Q: The target is a DinB-like domain-containing protein from Bacteroidota.

Target sequence: MEIEKYQFLKEGMFHCLEPLTKKDEGIWGVMKPQEMVEHLADFFDVSSAKIHFDLAIPKEHLPRYKEFLYSDKPFRENTKAPTGVLGEKPMPLRIADLEAAKKKLERSVQDFFNYFNEHTGAQTLHPVFGMLTVHEWVLLHYKHVTHHLRQFKLWPATGYNE

Starting minibinder sequence: MEDELREEIDEFFDEIIEEVEDEELREFLEEQKEKLKSGSDESKQLALFFEAFERVLDKNDEKLRDIAFDFFYDVVLYPYIQ

Folding the sequences together gives this model.
């Protein structure tokens, strides 16, 4: 249900993140906890147009890619990075510590919802999916956040899904 | 670098070809897979993937669609998600 995804992004995801400490390790990939949290915040800032990426793929493919967003399929839990596209290292850290990064993520999520509340009907650009409505961003953020929560064994959180 | 992307796209072709029942689609995919050889650059590799991806989705086959979406993540989304 889409309402549940909105509520999860506004509140539930932060309950899932509460037990995360700097000593935890992802069960796939190379991101450390703070790198993952800053990475999520960055994409909320992309959705609120605070960070810009150019469209990375030809426009004619966008409609077929959005079919993925509308599906229930989660992002793959894959330990193998595709070549030639991504280095093996996350972006450098920009925030003092993990707890400060969690607070930055809270602000980025709030900025996302505030942006679309203040700009009814707006769309903002994702590098792969193109111009997305707020609903499409919620679908994408839900997949993205739950993907990284699973990466650190934080999904589903006891209590939230009750 | 180009070898790892090519290998991932090659695996996409192999998995779809193994499951496809439509002869015309199979022949198309085998032709496209042959073009993947020989050190083509990433732009050409991605073009082959995109064309095949769309033809696979056009079949409205849930099993093929599920495979295609896994490789869409691996080939296209991974740099932005990890």
């Amino acid at each position: 249900m889409e309402i549940e995804k909105y509520q999860f992004l506004k509140e539930g995801m932060f309950h899932c993140l509460e037990p995360l400490t700097k000593k935890d390790e992802g069960i796939w990939g190379v991101m450390k906890p703070q790198e993952m949290v800053e990475h999520l915040a960055d994409f909320f800032d992309v959705s609120s147009a605070k960070i810009h990426f150019d469209l990375a793929i030809p426009k004619e493919h966008l409609p077929r890619y959005k079919e993925f967003l509308y599906s229930d399929k989660p992002f793959r839990e894959n330990t193998k990075a595709p070549t030639g596209v991504l280095g093996e290292k996350p972006m450098p850290l920009r925030i003092a510590d993990l707890e400060a990064a969690k607070k930055k993520l809270e602000r980025s999520v709030q900025d996302f919802f505030n942006y679309f509340n203040e700009h009814t009907g707006a769309q903002t650009l994702h590098p792969v999916f193109g111009m997305l409505t707020v609903h499409e961003w919620v679908l994408l953020h839900y997949k993205h956040v739950t993907h990284h929560l699973r990466q650190f064994k934080l999904w589903p959180a006891t209590g939230y899904n009750e | 670098m180009e070898d790892e992307l090519r290998e991932e796209i090659d695996e996409f072709f192999d998995e779809i070809i193994e499951e496809v029942e439509d002869e015309e689609l199979r022949e198309f995919l085998e032709e496209q897979k042959e073009k993947l050889k020989s050190g083509s650059d990433e732009s050409k590799q991605l073009a082959l993937f995109f064309e095949a991806f769309e033809r696979v989705l056009d079949k409205n086959d849930e099993k093929l669609r599920d495979i295609a979406f896994d490789f869409f993540y691996d080939v296209v989304l991974y740099p932005y998600i990890q």

A: All structures and binding effects here are predictions from modelled interfaces, not measurements.

Q: The first design changes the binder's R to A at position 65 and L to V at position 77. What happens?

A: R65 forms a salt bridge with target E67, and L77 rests against target F68, F75, V128 and F129. The pair is predicted to impair binding severely. No reliable bound arrangement emerges, so lost charge pairing and poorer hydrophobic filling are only possible reasons. The start remains the running best.

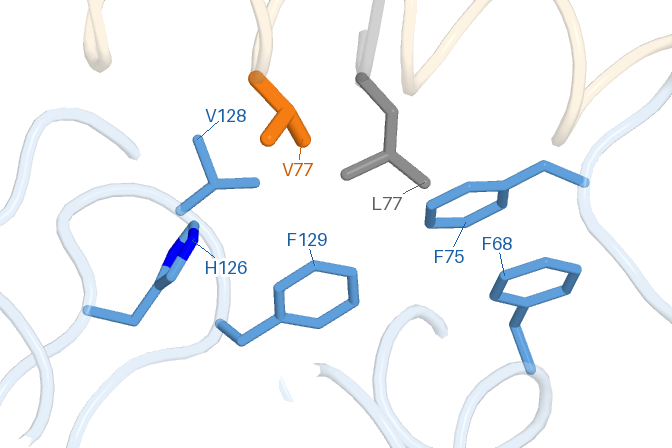
L to V at position 77, with the old side chain gray, the new one orange, and target F68, F75, H126, V128 and F129 blue. Dashes in these pictures mark polar contacts in a single prediction; the text goes by what most predictions agree on, which may be fewer bonds.

Q: What about Y to D at position 73 with I to N at position 81?

A: Y73 lies against target F75 and R76. I81 contacts target F75, H144 and H147, and its backbone hydrogen-bonds to H39 and H148. The predicted loss is large. D73 keeps its neighbours and adds a hydrogen bond to the target's R76 backbone, but N81 retains only F75. Small polar groups probably suit this aromatic patch poorly.

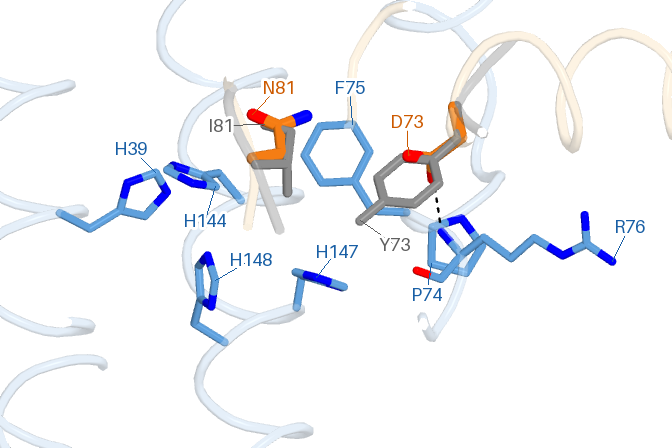
Y to D at position 73 and I to N at position 81, near target H39, F75, R76 and H144.

Q: And E to N at position 54 with L to D at position 57?

A: E54 hydrogen-bonds to target H61, and both residues lean on target R64, L57 adding a backbone hydrogen bond. This design is predicted to bind more weakly. N54 keeps its partners, while D57 only grazes target R64 and E67, suggesting that leucine's packing is missed.

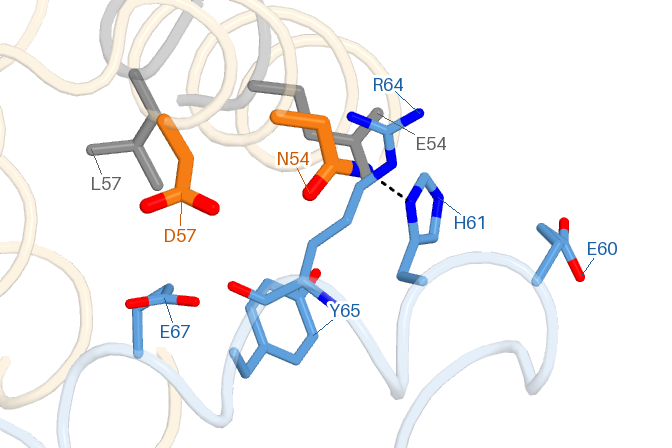
E to N at position 54 and L to D at position 57, near target H61, R64 and E67.

Q: How does E to Q at position 8 fare with L to E at position 57?

A: E8 only brushes target R76 and K80, while L57 sits against target R64. The combination is computed to be unfavorable. Q8 skims target P82 and T83, E57 hardly reaches R64, and binder E54 stops packing there. An opposite charge apparently does not replace nonpolar contact with this arginine.

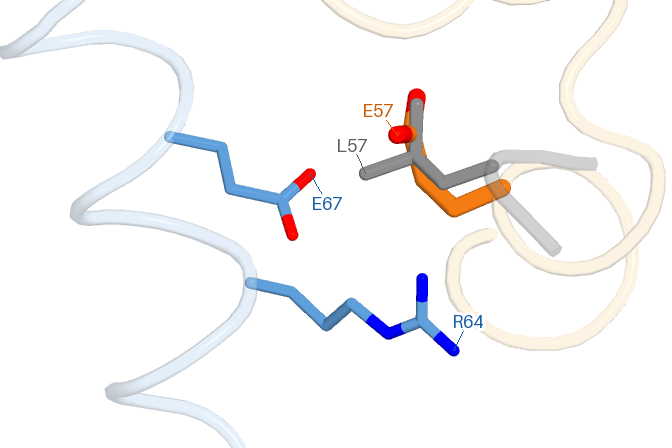
L to E at position 57, beside target R64 and E67.

Q: What follows from F to I at position 50 and Q to D at position 82?

A: F50 contacts target H61 and Y65. Q82 touches target M31, and its backbone hydrogen-bonds to W28. These mutations are predicted to improve binding, and both enter the running best. I50 keeps the same neighbours, while D82 hydrogen-bonds to target H39, H147 and H148. Binder E8 also gains a salt bridge to target R76, and binder Y73 a hydrogen bond to H147. A carboxylate plausibly suits the histidine cluster, though either mutation could be responsible.

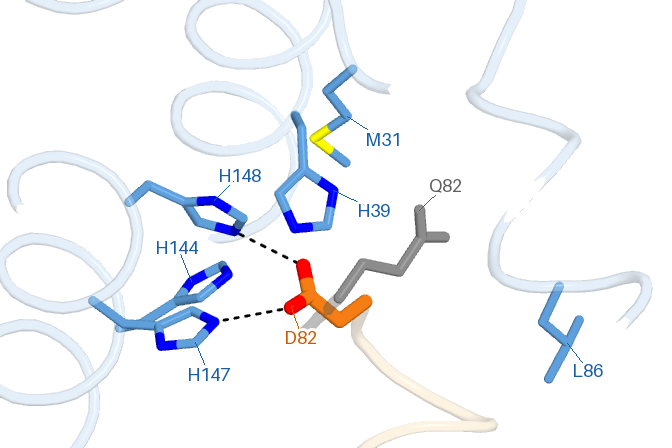
Q to D at position 82, with target M31, H39, H147 and H148.

Q: What does P to V at position 79 do?

A: In the running best, P79 has no lasting contact with the target. Replacing it is predicted to be very harmful. V79 finds no steady partner either, and packing shifts elsewhere, with binder F53 leaving target R64 and binder V76 leaving target Y65. Direct contacts don't explain the loss; proline may shape the end of this helix.

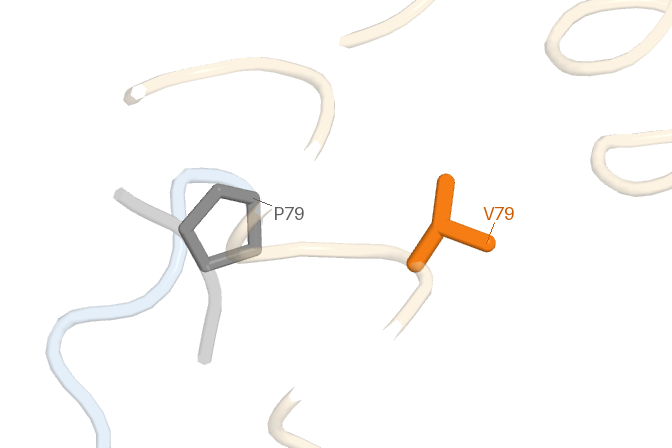
P to V at position 79, with the old binder laid onto the new pose.

Q: How about E to F at position 54 and F to I at position 69?

A: E54 engages target H61 and R64, and F69 spreads across target E67, F68, S71 and K73. Binding is predicted to be much weaker. F54 lies against target H61, R64 and Y65 without the H61 hydrogen bond, and I69 reaches only F68 and K73. Binder F53 also loses its packing. The missing hydrogen bond or the missing ring at 69 could each matter.

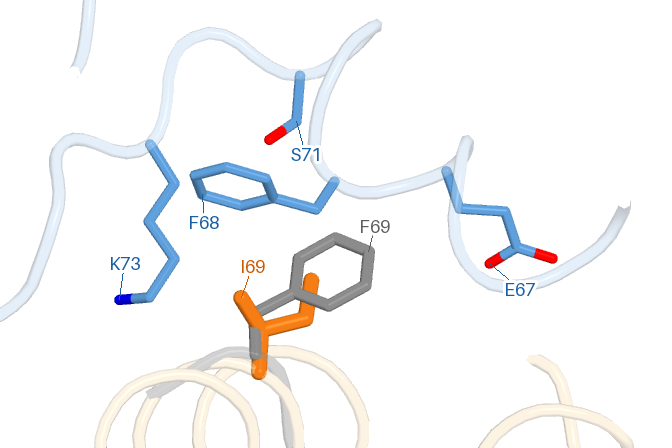
F to I at position 69, among target E67, F68, S71 and K73.

Q: And E to R at position 11 with L to V at position 57?

A: E11 has no consistent target partner, and L57 rests on target R64. This brings a large predicted loss. R11 stays unengaged, and V57 scarcely meets target R64 and E67. Valine may be too short despite being nonpolar, although the charge reversal at 11 could contribute.

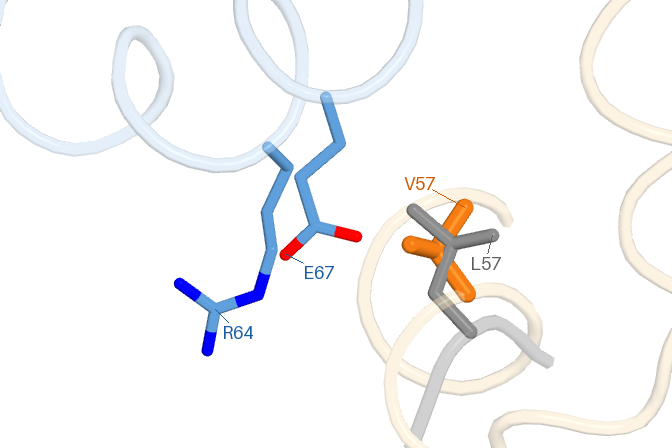
L to V at position 57, beside target R64 and E67.

Q: What comes of F to M at position 53 and D to E at position 70?

A: F53 contacts target R64 and Y65, while D70 forms a salt bridge with target K73 and touches R76. The design is computed to be strongly unfavorable. M53 holds only Y65, and E70 loses the bridge and just brushes R76. Keeping hydrophobicity and charge seems insufficient when the shapes change.

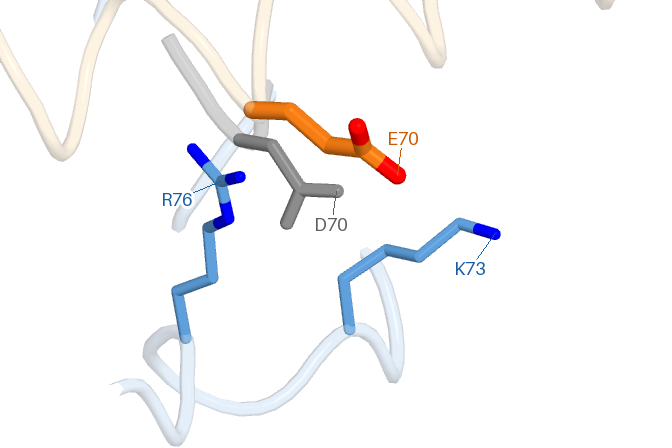
D to E at position 70, near target K73 and R76.

Q: What about F to H at position 71 and L to F at position 77?

A: F71 has only a glancing contact with target R76, whereas L77 nestles among target F75, V128 and F129. The mutations are predicted to impair binding greatly, leaving no trustworthy model of the complex. Phenylalanine may crowd the site at 77, or H71 may disturb the binder's fold.

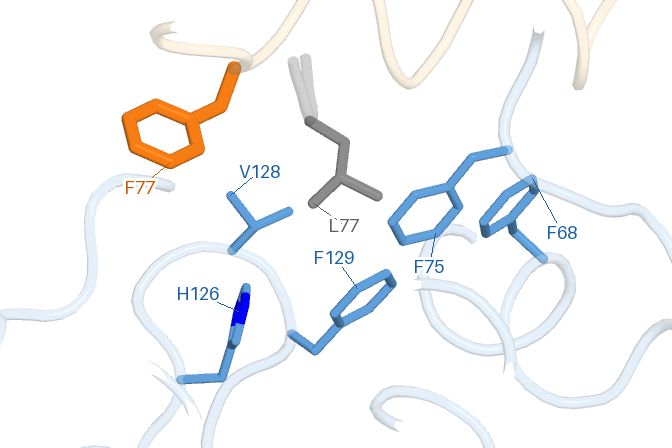
L to F at position 77, laid onto the earlier design's pose, with target F68, F75, V128 and F129.

Q: How do E to D at position 54 and F to Y at position 69 compare with the running best?

A: E54 hydrogen-bonds to target H61 and leans on R64, and F69 covers target E67, F68, S71 and K73. The result is a predicted loss. D54 trades its contacts for a salt bridge with R64, and Y69 gives up E67 and S71. Even these conservative changes seem to loosen the fit, though their shares are unknown.

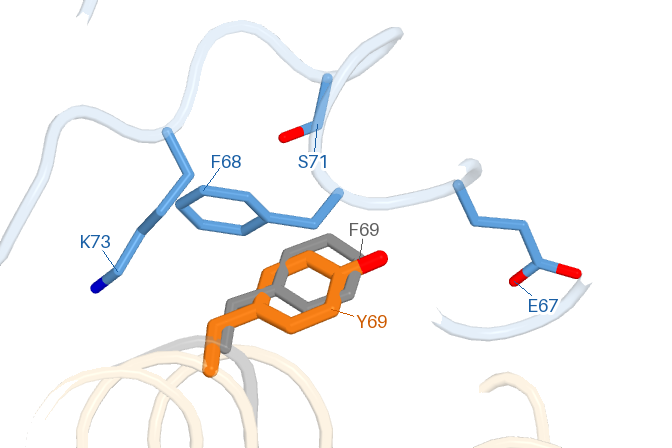
F to Y at position 69, among target E67, F68, S71 and K73.

Q: And E to K at position 11 with I to V at position 81?

A: E11 lacks a steady partner. I81 now touches target F43, F75 and H144, with a backbone hydrogen bond to H39. The pair is predicted to be harmless but no help, so the running best stays. K11 grazes target K80. V81 contacts target F75 and H147, and its backbone bonds to H39 and H148, perhaps offsetting the packing it loses.

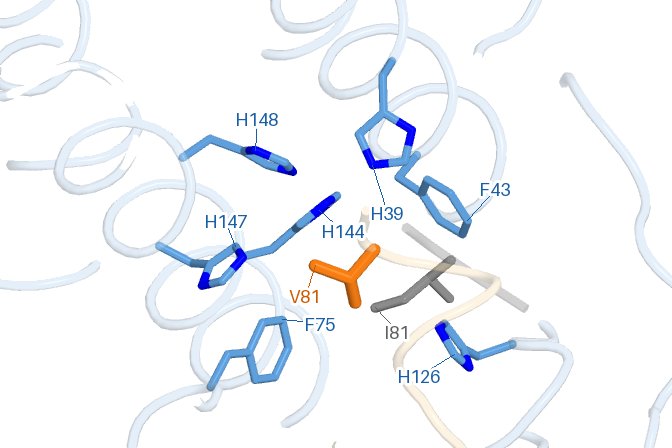
I to V at position 81, with target H39, F43, F75, H144, H147 and H148.

Q: What does I to M at position 81 do alone?

A: I81 again starts against target F43, F75 and H144, its backbone bonded to H39. This design is predicted to bind more tightly and becomes the running best. M81 keeps those contacts, reaches target H126 and L140, and adds a backbone hydrogen bond to H144. Its longer, flexible side chain probably fills the pocket more fully.

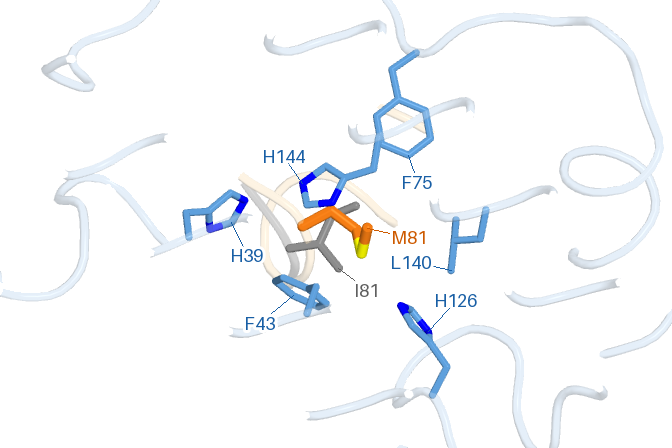
I to M at position 81, with target H39, F43, F75, H126, L140 and H144.

Q: What happens with E to R at position 4 and D to E at position 66?

A: E4 touches target P82, and D66 both lies against target K73 and forms a salt bridge with it. The changes are predicted to be harmful. R4 hardly meets P82, E66 keeps the bridge without the packing, and binder E8 loses its bridge to target R76. These small losses may add up.

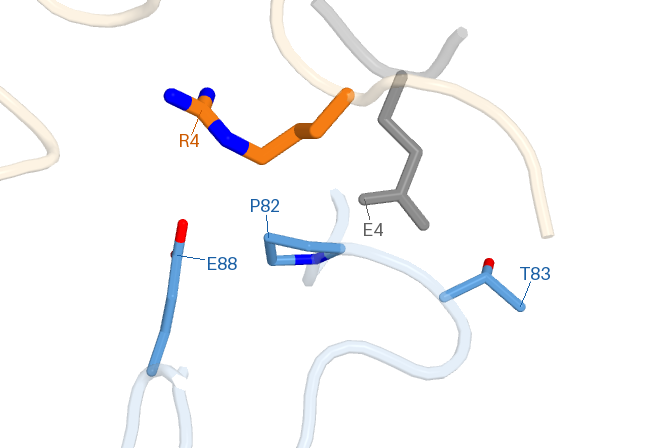
E to R at position 4, near target P82, T83 and E88.

Q: How about E to L at position 2 and I to A at position 50?

A: E2 makes no regular target contact, and I50 rests on target H61. Here there is a predicted gain, and both mutations join the running best. L2 remains unengaged, A50 still touches H61, and binder M81 gains a backbone hydrogen bond to target H148. Bulk seems unnecessary at 50, but the contacts don't clearly explain the gain or assign it to either mutation.

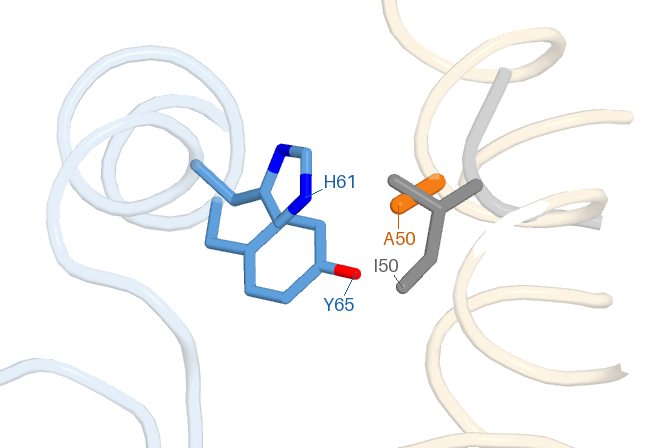
I to A at position 50, beside target H61 and Y65.

Q: And E to N at position 8?

A: In the running best, E8 only skims target R76 and P82. Predicted binding is essentially unchanged, and the mutation is not kept. N8 has no stable contact, while binder E11 picks up a salt bridge with target K80. Position 8 appears peripheral.

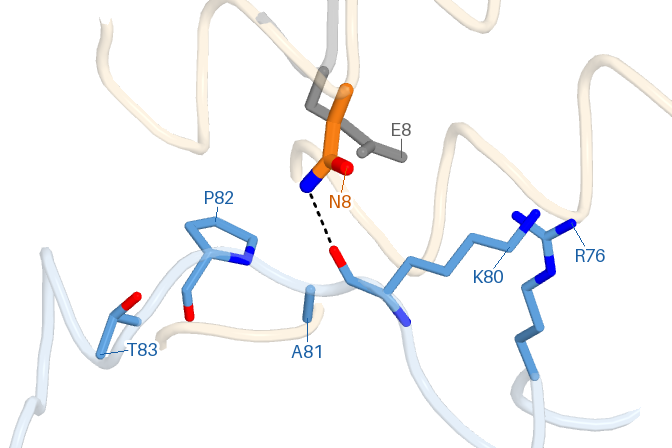
E to N at position 8, near target R76, K80 and P82.

Q: Which design is best overall?

A: It carries E to L at position 2, F to A at position 50, I to M at position 81 and Q to D at position 82. It is predicted to bind far more tightly than the start, with a confidently modelled interface.

Final sequence: MLDELREEIDEFFDEIIEEVEDEELREFLEEQKEKLKSGSDESKQLALFAEAFERVLDKNDEKLRDIAFDFFYDVVLYPYMD

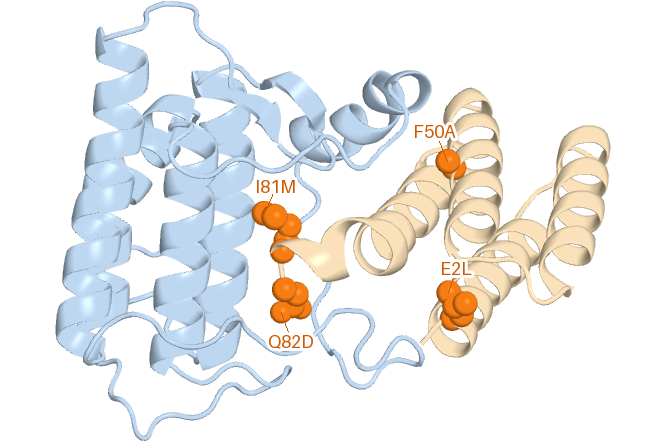
The final complex, with the target pale blue, the binder pale orange, and side chains that differ from the start as orange spheres.

Q: What does this target want from a binder?

A: The predictions favor a hydrophobic face on the binder's fourth helix, where F69, F72, Y73, V76, L77 and Y80 cover the target surface around Y65, F68, F75, V128 and F129. At that helix's end, they favor a long, flexible, nonpolar methionine at 81, the only gain traced to a single mutation. Aspartate at 82, facing the target's histidines, and a small residue at 50 also appear favorable, though each arrives with another mutation.

Along the edge, the favored binder keeps F53 and L57 against target R64, and E54 hydrogen-bonded to target H61. Its acidic D58, D66, D70 and D74 pair with the target's R64, K73 and R76, and its R65 pairs with target E67.

The predictions argue against swapping binder P79 for valine, despite its lack of steady contact. Less certainly, because the mutations come in pairs, they also disfavor acidic or shorter residues at 57, resizing L77, replacing F69, lengthening the aspartates at 66 and 70, and small polar residues at 73 and 81.